# Fitting a minibinder to an HTH hxlR-type domain-containing protein

The binder covers a surface made of helices, strands and a proline-containing loop. This surface mixes nonpolar side chains with charged ones and belongs to the target, an HTH hxlR-type domain-containing protein.

Target sequence: MDVKNSCDDPCPIARSLAVAGDAWSILILRDAHAGIARFDQFRKSLGIAPTMLTRRLAALTEEGLLEKRRYSEHPPREEYLLTAAGRDFLPVLFMIGAWGRQYRGGGKLTRFFDAQTGTEIKAVAVDEITGAKIGTRPMRIVTPDES

Starting minibinder, 72 residues: MEKTFKNREEFEEFLKTVTPENSYTLNLLGEEYVLFRDDETGKIMVESMPVEEKDKEFDEGFEEGKVSVVPN

Folding the sequences together gives this model.
């Protein structure tokens, strides 16, 4: 599927995939949330071909999930930092991880802890209004042309 | 192994050998970069920029003996 052509789709999932719908983009965002910011750091962490990394970093920057910041003038050096939109992707990463842990688990897996309480983070998605876990209540889908 | 370049001519001959399938750690004026050939444009890149964008840094690097590469 060519997710780049889905940005005008009324489906919010399709719109999200147009921006972050490939594996490298997701993994770059994961690494950025872990504090990786430099081109060479991303390359070493991901094992990604430099050509692909250039394209993905440029796309994430153009779409407003990362921004370039110069941190050295001689020689000029840049970092790729999360924007507000990029930082707000963290719960999405956690839900991907929660699914993966349940259905693709086994062996040693990365664990995340609340730095203040010391307890392990267990991510779930809930409806803000009902408090119910997503997927446990009947659902009706409404498209934009329903009046 | 690390290869240090005496001048721009030697470096440009090296660039002819760079393919999309290989990349190098470039040491330029004491900083490390990723040097590679972009497989769509055919351009030599220093991270996100074409190598030509760093001509001034390369001129200085050649004069100081601070241009070298190591295969990745």
């Amino acid at each position: 599927m060519d997710v780049k052509n889905s940005c005008d789709d009324p489906c919010p999932i399709a719109r999200s995939l147009a921006v972050a719908g490939d594996a490298w983009s997701i993994l770059i965002l994961r690494d950025a949330h872990a504090g990786i910011a430099r081109f060479d750091q991303f390359r070493k962490s991901l094992g990604i071909a430099p050509t692909m990394l250039t394209r993905r970093l440029a796309a994430l920057t153009e779409e407003g999930l990362l921004e370039k910041r110069r941190y050295s003038e001689h020689p000029p050096r840049e970092e790729y930092l999360l924007t507000a939109a990029g930082r707000d992707f963290l719960p999405v990463l956690f839900m991907i991880g929660a699914w993966g842990r349940q259905y693709r688990g086994g062996g040693k897996l990365t664990r995340f802890f609340d730095a203040q309480t010391g307890t392990e983070i267990k991510a779930v998605a809930v409806d803000e209004i009902t408090g119910a876990k997503i997927g446990t209540r009947p659902m009706r889908i409404v498209t934009p042309d329903e009046s | 192994m690390e290869k240090t370049f005496k001048n721009r001519e030697e470096f440009e001959e090296f660039l002819k050998t760079v393919t999309p399938e290989n990349s190098y750690t470039l040491n330029l004026l004491g900083e490390e970069y990723v040097l590679f050939r972009d497989d769509e444009t055919g351009k030599i890149m220093v991270e996100s920029m074409p190598v030509e964008e760093k001509d001034k840094e390369f001129d200085e690097g050649f004069e100081e003996g601070k241009v070298s590469v190591v295969p990745n």

At the start, the binder's second strand lays V34 and F36 against target F39 and P50. Binder E31 forms a salt bridge with target R77, and binder D38, D39 and E40 pair with target R55.

Each step makes replacements in the template, the best design so far. All structures and binding outcomes here are computational estimates, and none has been measured.

## Step 1: E57W

What happens when tryptophan replaces a glutamate in the binder's second helix?

Result: E57W is predicted to bind better and becomes the template. The glutamate only grazes target P76, whereas tryptophan rests against target H74, P75 and P76. Its broad ring probably suits the ring-shaped side chains of this loop.

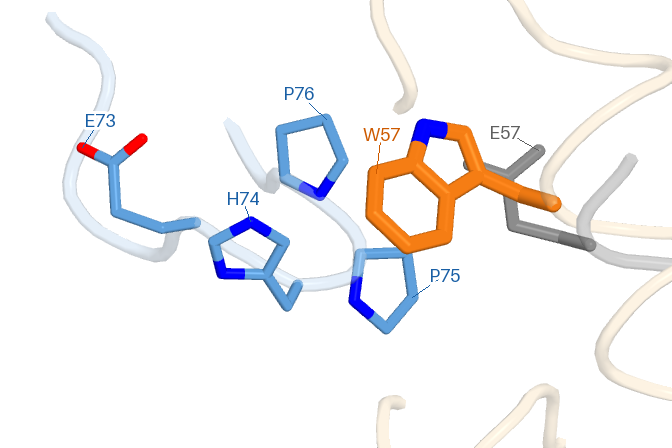
E57W, with the old side chain in gray, the new one in orange, and target E73, H74, P75 and P76 in blue. These views use one predicted model apiece and draw its polar contacts as dashes; only those that persist from model to model count as bonds in the text.

## Step 2: E32P/D39E/W57E

How does the binder fare with a strand proline, a longer loop acid and glutamate back at 57?

Result: Computed binding goes down with E32P/D39E/W57E, and the template stays. Position 57 loses target H74 and P75, and position 39 loses its salt bridge to target R55. Either loss could contribute.

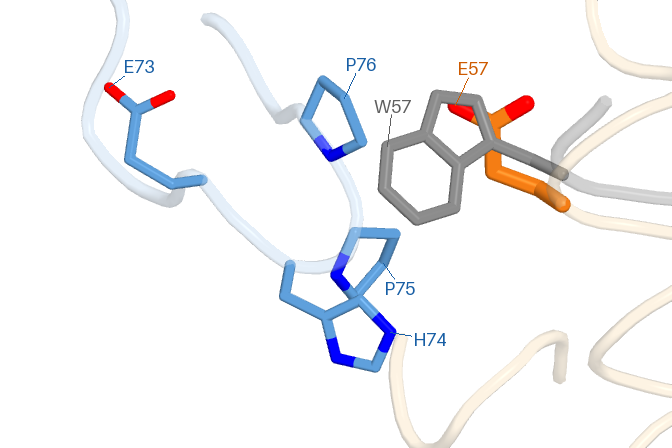
W57E beside target H74, P75 and P76.

## Step 3: E32D/V34A/E52K

What follows from shortening two strand residues and reversing a helix charge?

Result: E32D/V34A/E52K is predicted to bind far worse and is dropped. Alanine still meets target F39 but no longer target D40, while lysine gives up a salt bridge to target R70. Their separate costs are unknown.

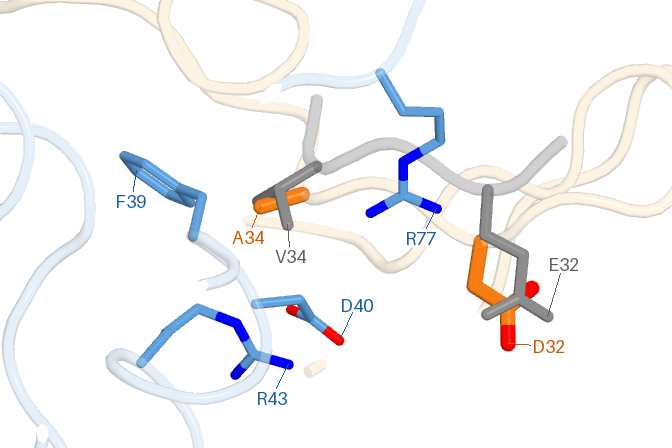
V34A and E32D with target F39, D40, R43 and R77.

## Step 4: E40V/S48H

What do valine and histidine do in the binder's loops?

Result: E40V/S48H is predicted to destabilize the complex and is not kept. Histidine adds hydrogen bonds to target K68 and Y80, but valine cannot maintain the salt bridge to target R55. That loss may outweigh the gains.

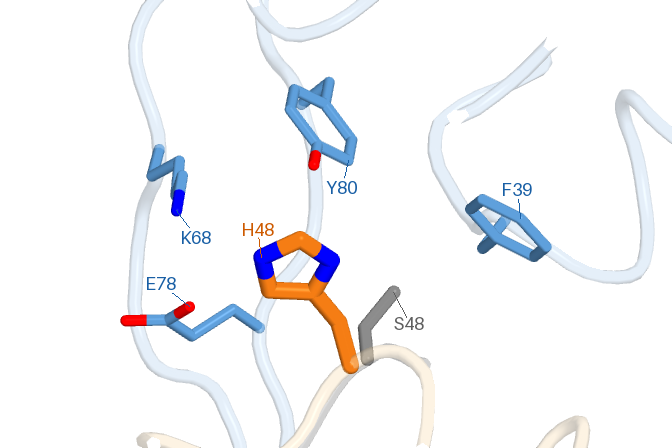
S48H among target F39, K68, E78 and Y80.

## Step 5: F36D/E47I

What if a ring becomes an acid while an acid becomes nonpolar?

Result: With F36D/E47I, computed binding goes down sharply, so the template stands. In the template, F36 covers target F39, P50 and T51, and E47 hydrogen-bonds to target T54. The variant cannot be placed reliably, so a penalty for putting charge on this nonpolar patch is only a guess.

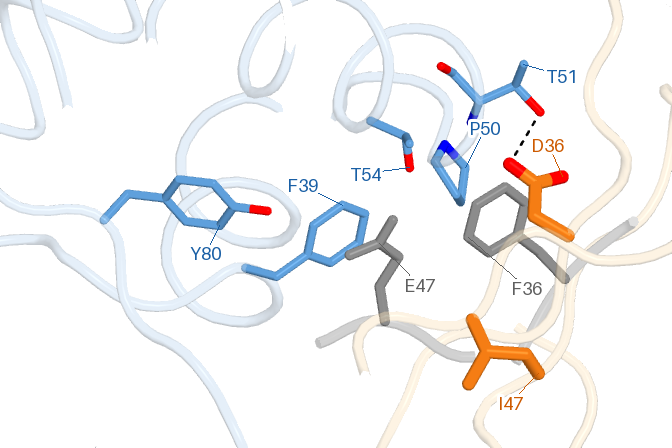
F36D and E47I with target F39, P50, T51 and T54.

## Step 6: F36Y/W57A

How does adding a hydroxyl at 36 combine with removing the ring at 57?

Result: F36Y/W57A is predicted to bind much worse and is set aside. Tyrosine gains a hydrogen bond to target T54 but leaves target F39, and alanine hardly reaches target P76. Packing thins at two sites, so neither can be blamed alone.

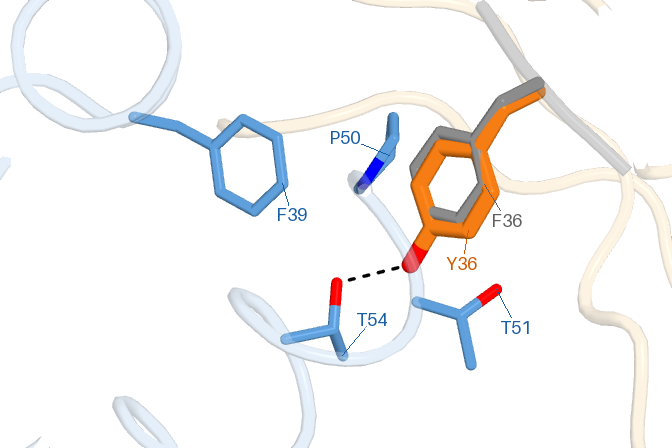
F36Y near target F39, P50, T51 and T54.

## Step 7: Y33F/E47D

What comes of removing a hydroxyl from the strand and shortening a loop acid?

Result: Computed binding goes up, and Y33F/E47D joins the template. Phenylalanine stays against target P75 and R77 but loses tyrosine's hydrogen bonds to the target backbone. Aspartate loses the bond to target T54 and sits near the like-charged target D40.

These local changes do not explain the gain. It may arise elsewhere, as V34 now meets target R43 and P50, and S48 hydrogen-bonds to target Y80.

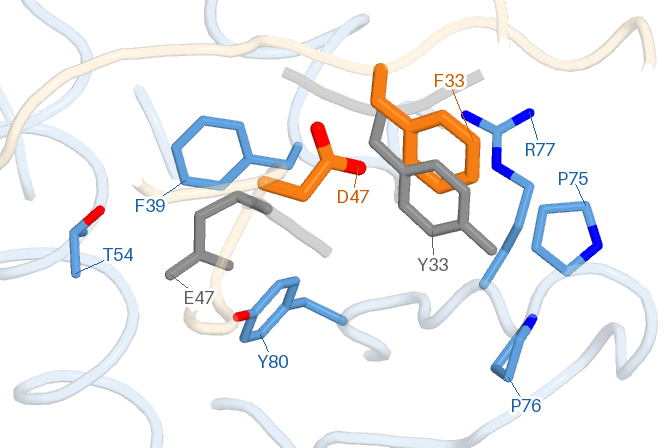
Y33F and E47D with target F39, T54, P75 and R77.

## Step 8: E32P/K54F/F62I

How does a strand proline fare alongside phenylalanine and isoleucine in the second helix?

Result: E32P/K54F/F62I is predicted to stabilize the complex, and all three replacements are carried forward. Proline keeps the backbone hydrogen bond to target R77, shedding both a likely repulsion from target D40 and a salt bridge to target K44.

F54 trades a hydrogen bond to the target backbone for packing against target P75 and P76, plausibly extending the nonpolar cover that W57 provides. Position 62 has no lasting target contact before or after. No single replacement can take the credit.

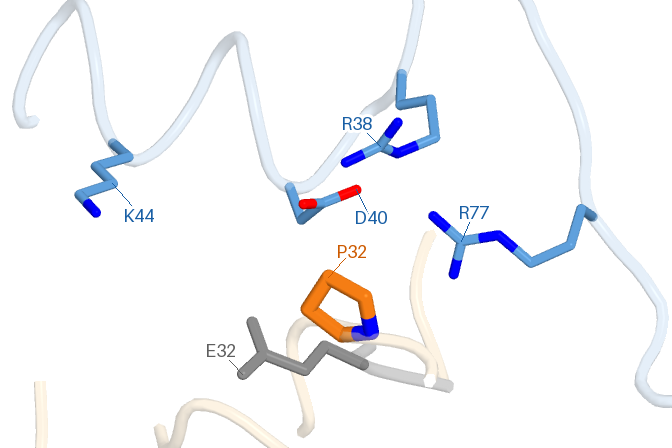
E32P near target R38, D40, K44 and R77.

## Step 9: F33A

What happens when the strand's ring at 33 shrinks to a methyl group?

Result: F33A is predicted to bind worse, so phenylalanine stays. Alanine loses target P75 and only brushes target R77, whose salt bridge with binder E31 also disappears. A bulky side chain here may help hold that arginine in place.

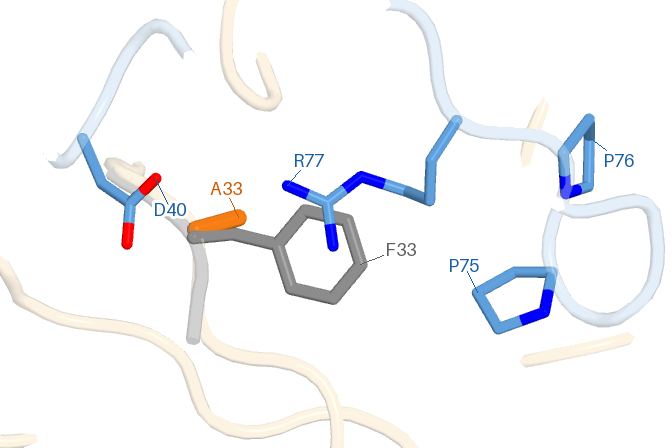
F33A with target P75, P76 and R77.

## Step 10: F54Y/W57E

What if both helix residues facing the target's prolines become more polar?

Result: Computed binding is about the same with F54Y/W57E, and the template is retained. Both residues still lie against target P75 and P76. Tyrosine hydrogen-bonds to the backbone of target P76, and glutamate to target H74. A ring at 54, absent in step 2, may make tryptophan less necessary.

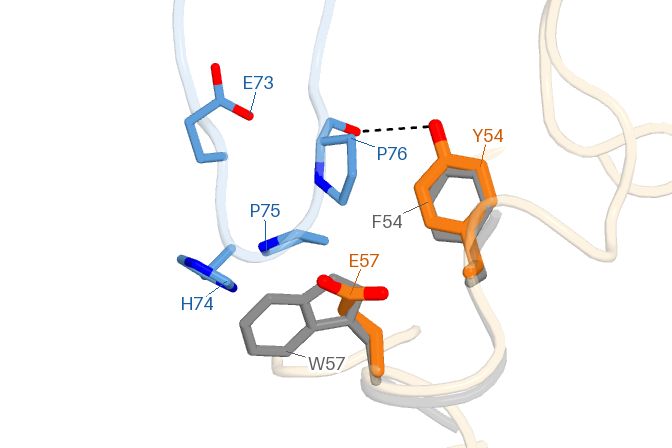
W57E and F54Y beside target H74, P75 and P76.

## Step 11: D39N/E40K

How does the complex respond when one loop acid turns neutral and the next positive?

Result: D39N/E40K leaves predicted binding essentially level and is not adopted. Target R55 loses its salt bridges with binder positions 38 and 40 but gains a hydrogen bond from N39, which may compensate. This cautions against blaming step 4 on the salt bridge alone.

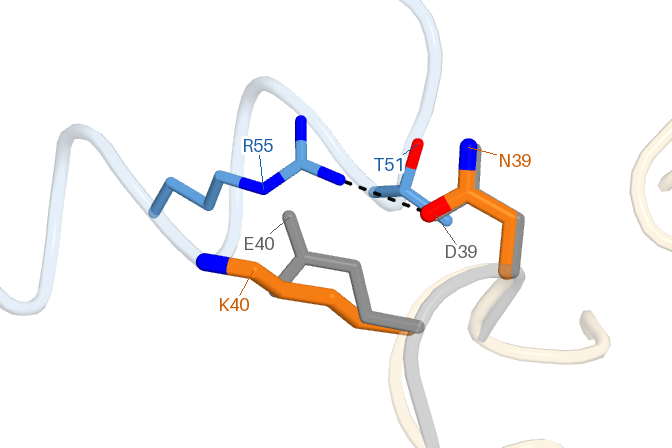
D39N and E40K with target T51 and R55.

## Step 12: N72D

What does an acidic side chain do at the binder's C-terminus?

Result: N72D makes little difference to computed binding, and the template stays. Simple contact with target R43 becomes a salt bridge. At a chain end, mobility and competition from water may offset the attraction.

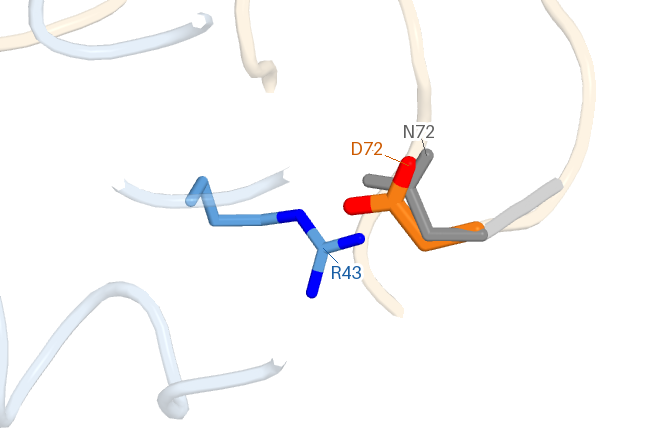
N72D beside target R43.

## Step 13: V34M/E53Y/F54V

What follows from lengthening residue 34 and shifting the helix's ring from 54 to 53?

Result: V34M/E53Y/F54V is predicted to destabilize the complex greatly and is discarded. Methionine loses contact with target D40, and V54 no longer reaches the target prolines. Y53 touches target P76 and exchanges a salt bridge for hydrogen bonds to target R70 and E78. Poorer fit at either the strand or the helix could be responsible.

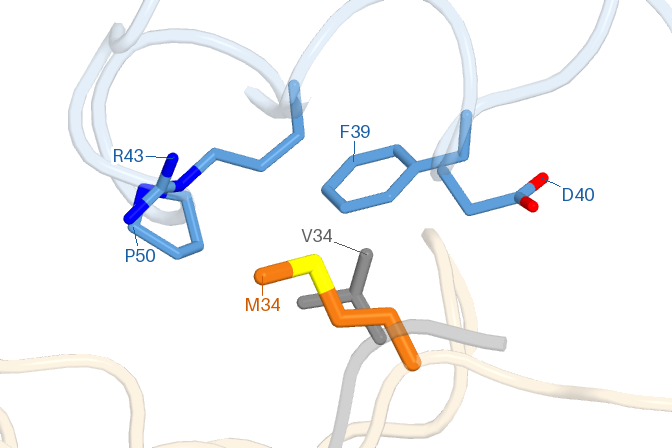
V34M among target F39, D40, R43 and P50.

## Step 14: W57R

How does arginine, also large and flat at its tip, compare with tryptophan?

Result: Computed binding goes down steeply with W57R, so tryptophan remains. W57 covers target H74, P75 and P76, but the variant has no dependable modelled arrangement. Since glutamate is tolerated in step 10, positive charge near this arginine-bearing region may be the problem.

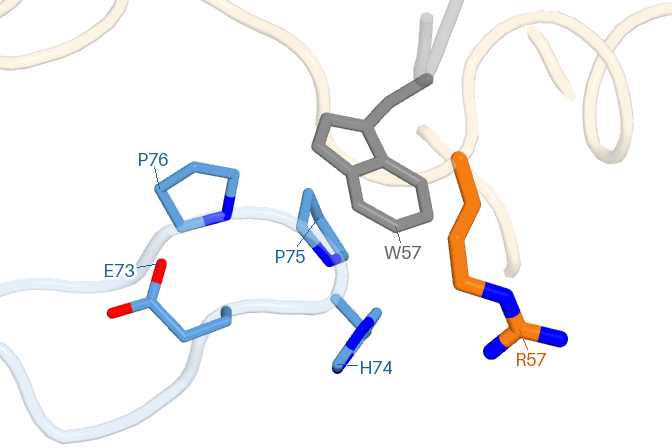
W57R, laid onto the template's pose, with target H74, P75 and P76.

## Step 15: P32Y/V34W/M49Y

What do three more aromatic residues do to the interface?

Result: P32Y/V34W/M49Y is predicted to bind far worse and is left behind. Y32 preserves the backbone bond to target R77. W34 loses target D40 without finding a new partner, and Y49 hydrogen-bonds to target E78 but leaves target P76. Crowding at 34 is one possible cause.

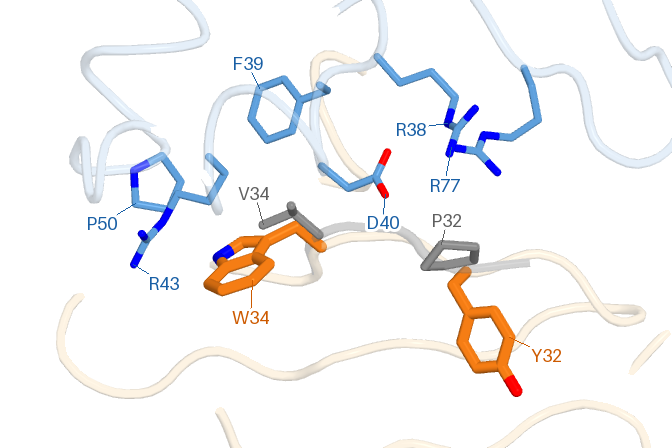
V34W and P32Y with target F39, D40, R43, P50 and R77.

## Step 16: L28D/S48L/M49Y

What if the first strand gains an acid while two loop residues grow?

Result: L28D/S48L/M49Y brings a large drop in computed binding, and the template holds. D28 loses leucine's contact with target P75. L48 adds packing but cannot make serine's hydrogen bonds to target E78 and Y80. Y49 bonds to target R70 and E78, while binder E53 loses its salt bridge to that arginine. A polarity mismatch at 28 or 48 is plausible, though M49Y could also contribute.

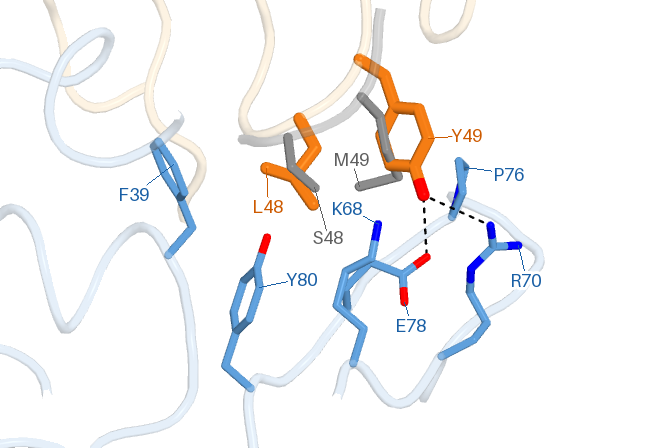
S48L and M49Y among target F39, R70, P76, E78 and Y80.

## Step 17: F33L/D39E

How do leucine in the strand and a longer loop acid fare together?

Result: F33L/D39E is predicted to bind about as well as the template, which stays. Leucine keeps target R77 but loses target P75, and glutamate adds a backbone hydrogen bond with target T51. Compared with alanine, leucine seems to supply enough nonpolar bulk.

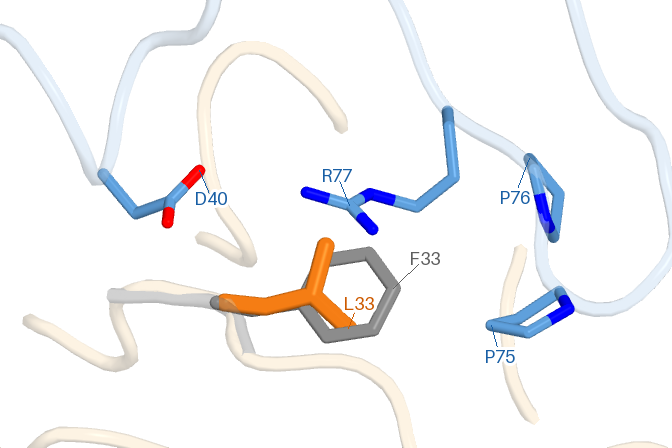
F33L near target P75, P76 and R77.

## Step 18: D39E

What does the longer acid do by itself?

Result: Computed binding holds steady with D39E, and the template is unchanged. Contact with target T51 persists, and the added backbone bond brings no evident gain. This suggests that F33L is also close to neutral.

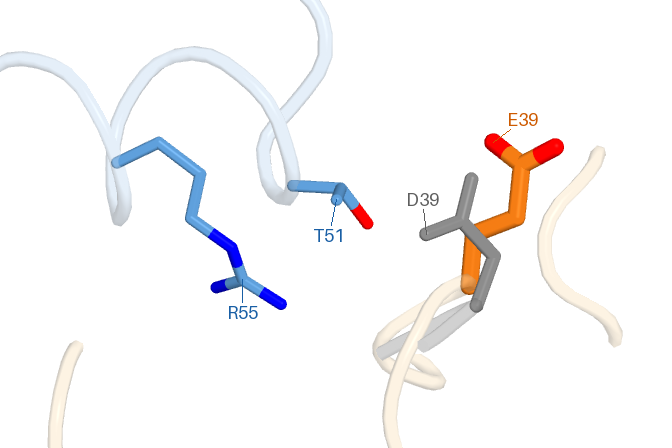
D39E beside target T51 and R55.

## The final design: E32P/Y33F/E47D/K54F/E57W/F62I

The best design is the template from step 8, which includes the replacements from steps 1 and 7. It is predicted to bind far better than the start, with a confidently modelled interface.

Final sequence: MEKTFKNREEFEEFLKTVTPENSYTLNLLGEPFVLFRDDETGKIMVDSMPVEEFDKWFDEGIEEGKVSVVPN

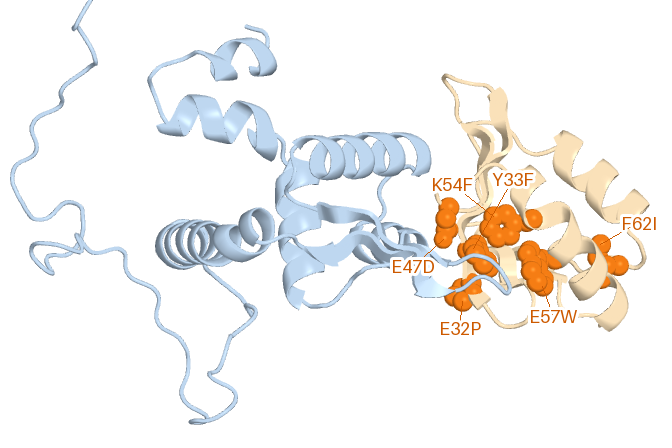
The whole final complex, with the target in pale blue, the binder in pale orange and side chains that differ from the start as orange spheres.

## What this target wants from a binder

The predictions favor covering the target's H74, P75 and P76 loop with aromatic side chains at binder positions 54 and 57, supported by L28 and L29. Tryptophan at 57 has the clearest individual evidence. Glutamate there is tolerated alongside Y54, whereas arginine is strongly disfavored.

Along the binder's second strand, they favor phenylalanine or leucine over alanine at 33, against target R77, and V34 and F36 against target F39 and P50. Every variant that alters 34 or 36 is predicted to bind far worse, although each carries other replacements too. P32, D47 and I62 are supported only as parts of combinations.

Around this core, the favored design keeps a small polar S48 for target E78 and Y80, with E31 and E53 paired to target R77 and R70. Binder positions 39, 40 and 72 accept some polar alternatives. Overall, the predictions argue against giving up close nonpolar packing for an extra hydrogen bond or salt bridge.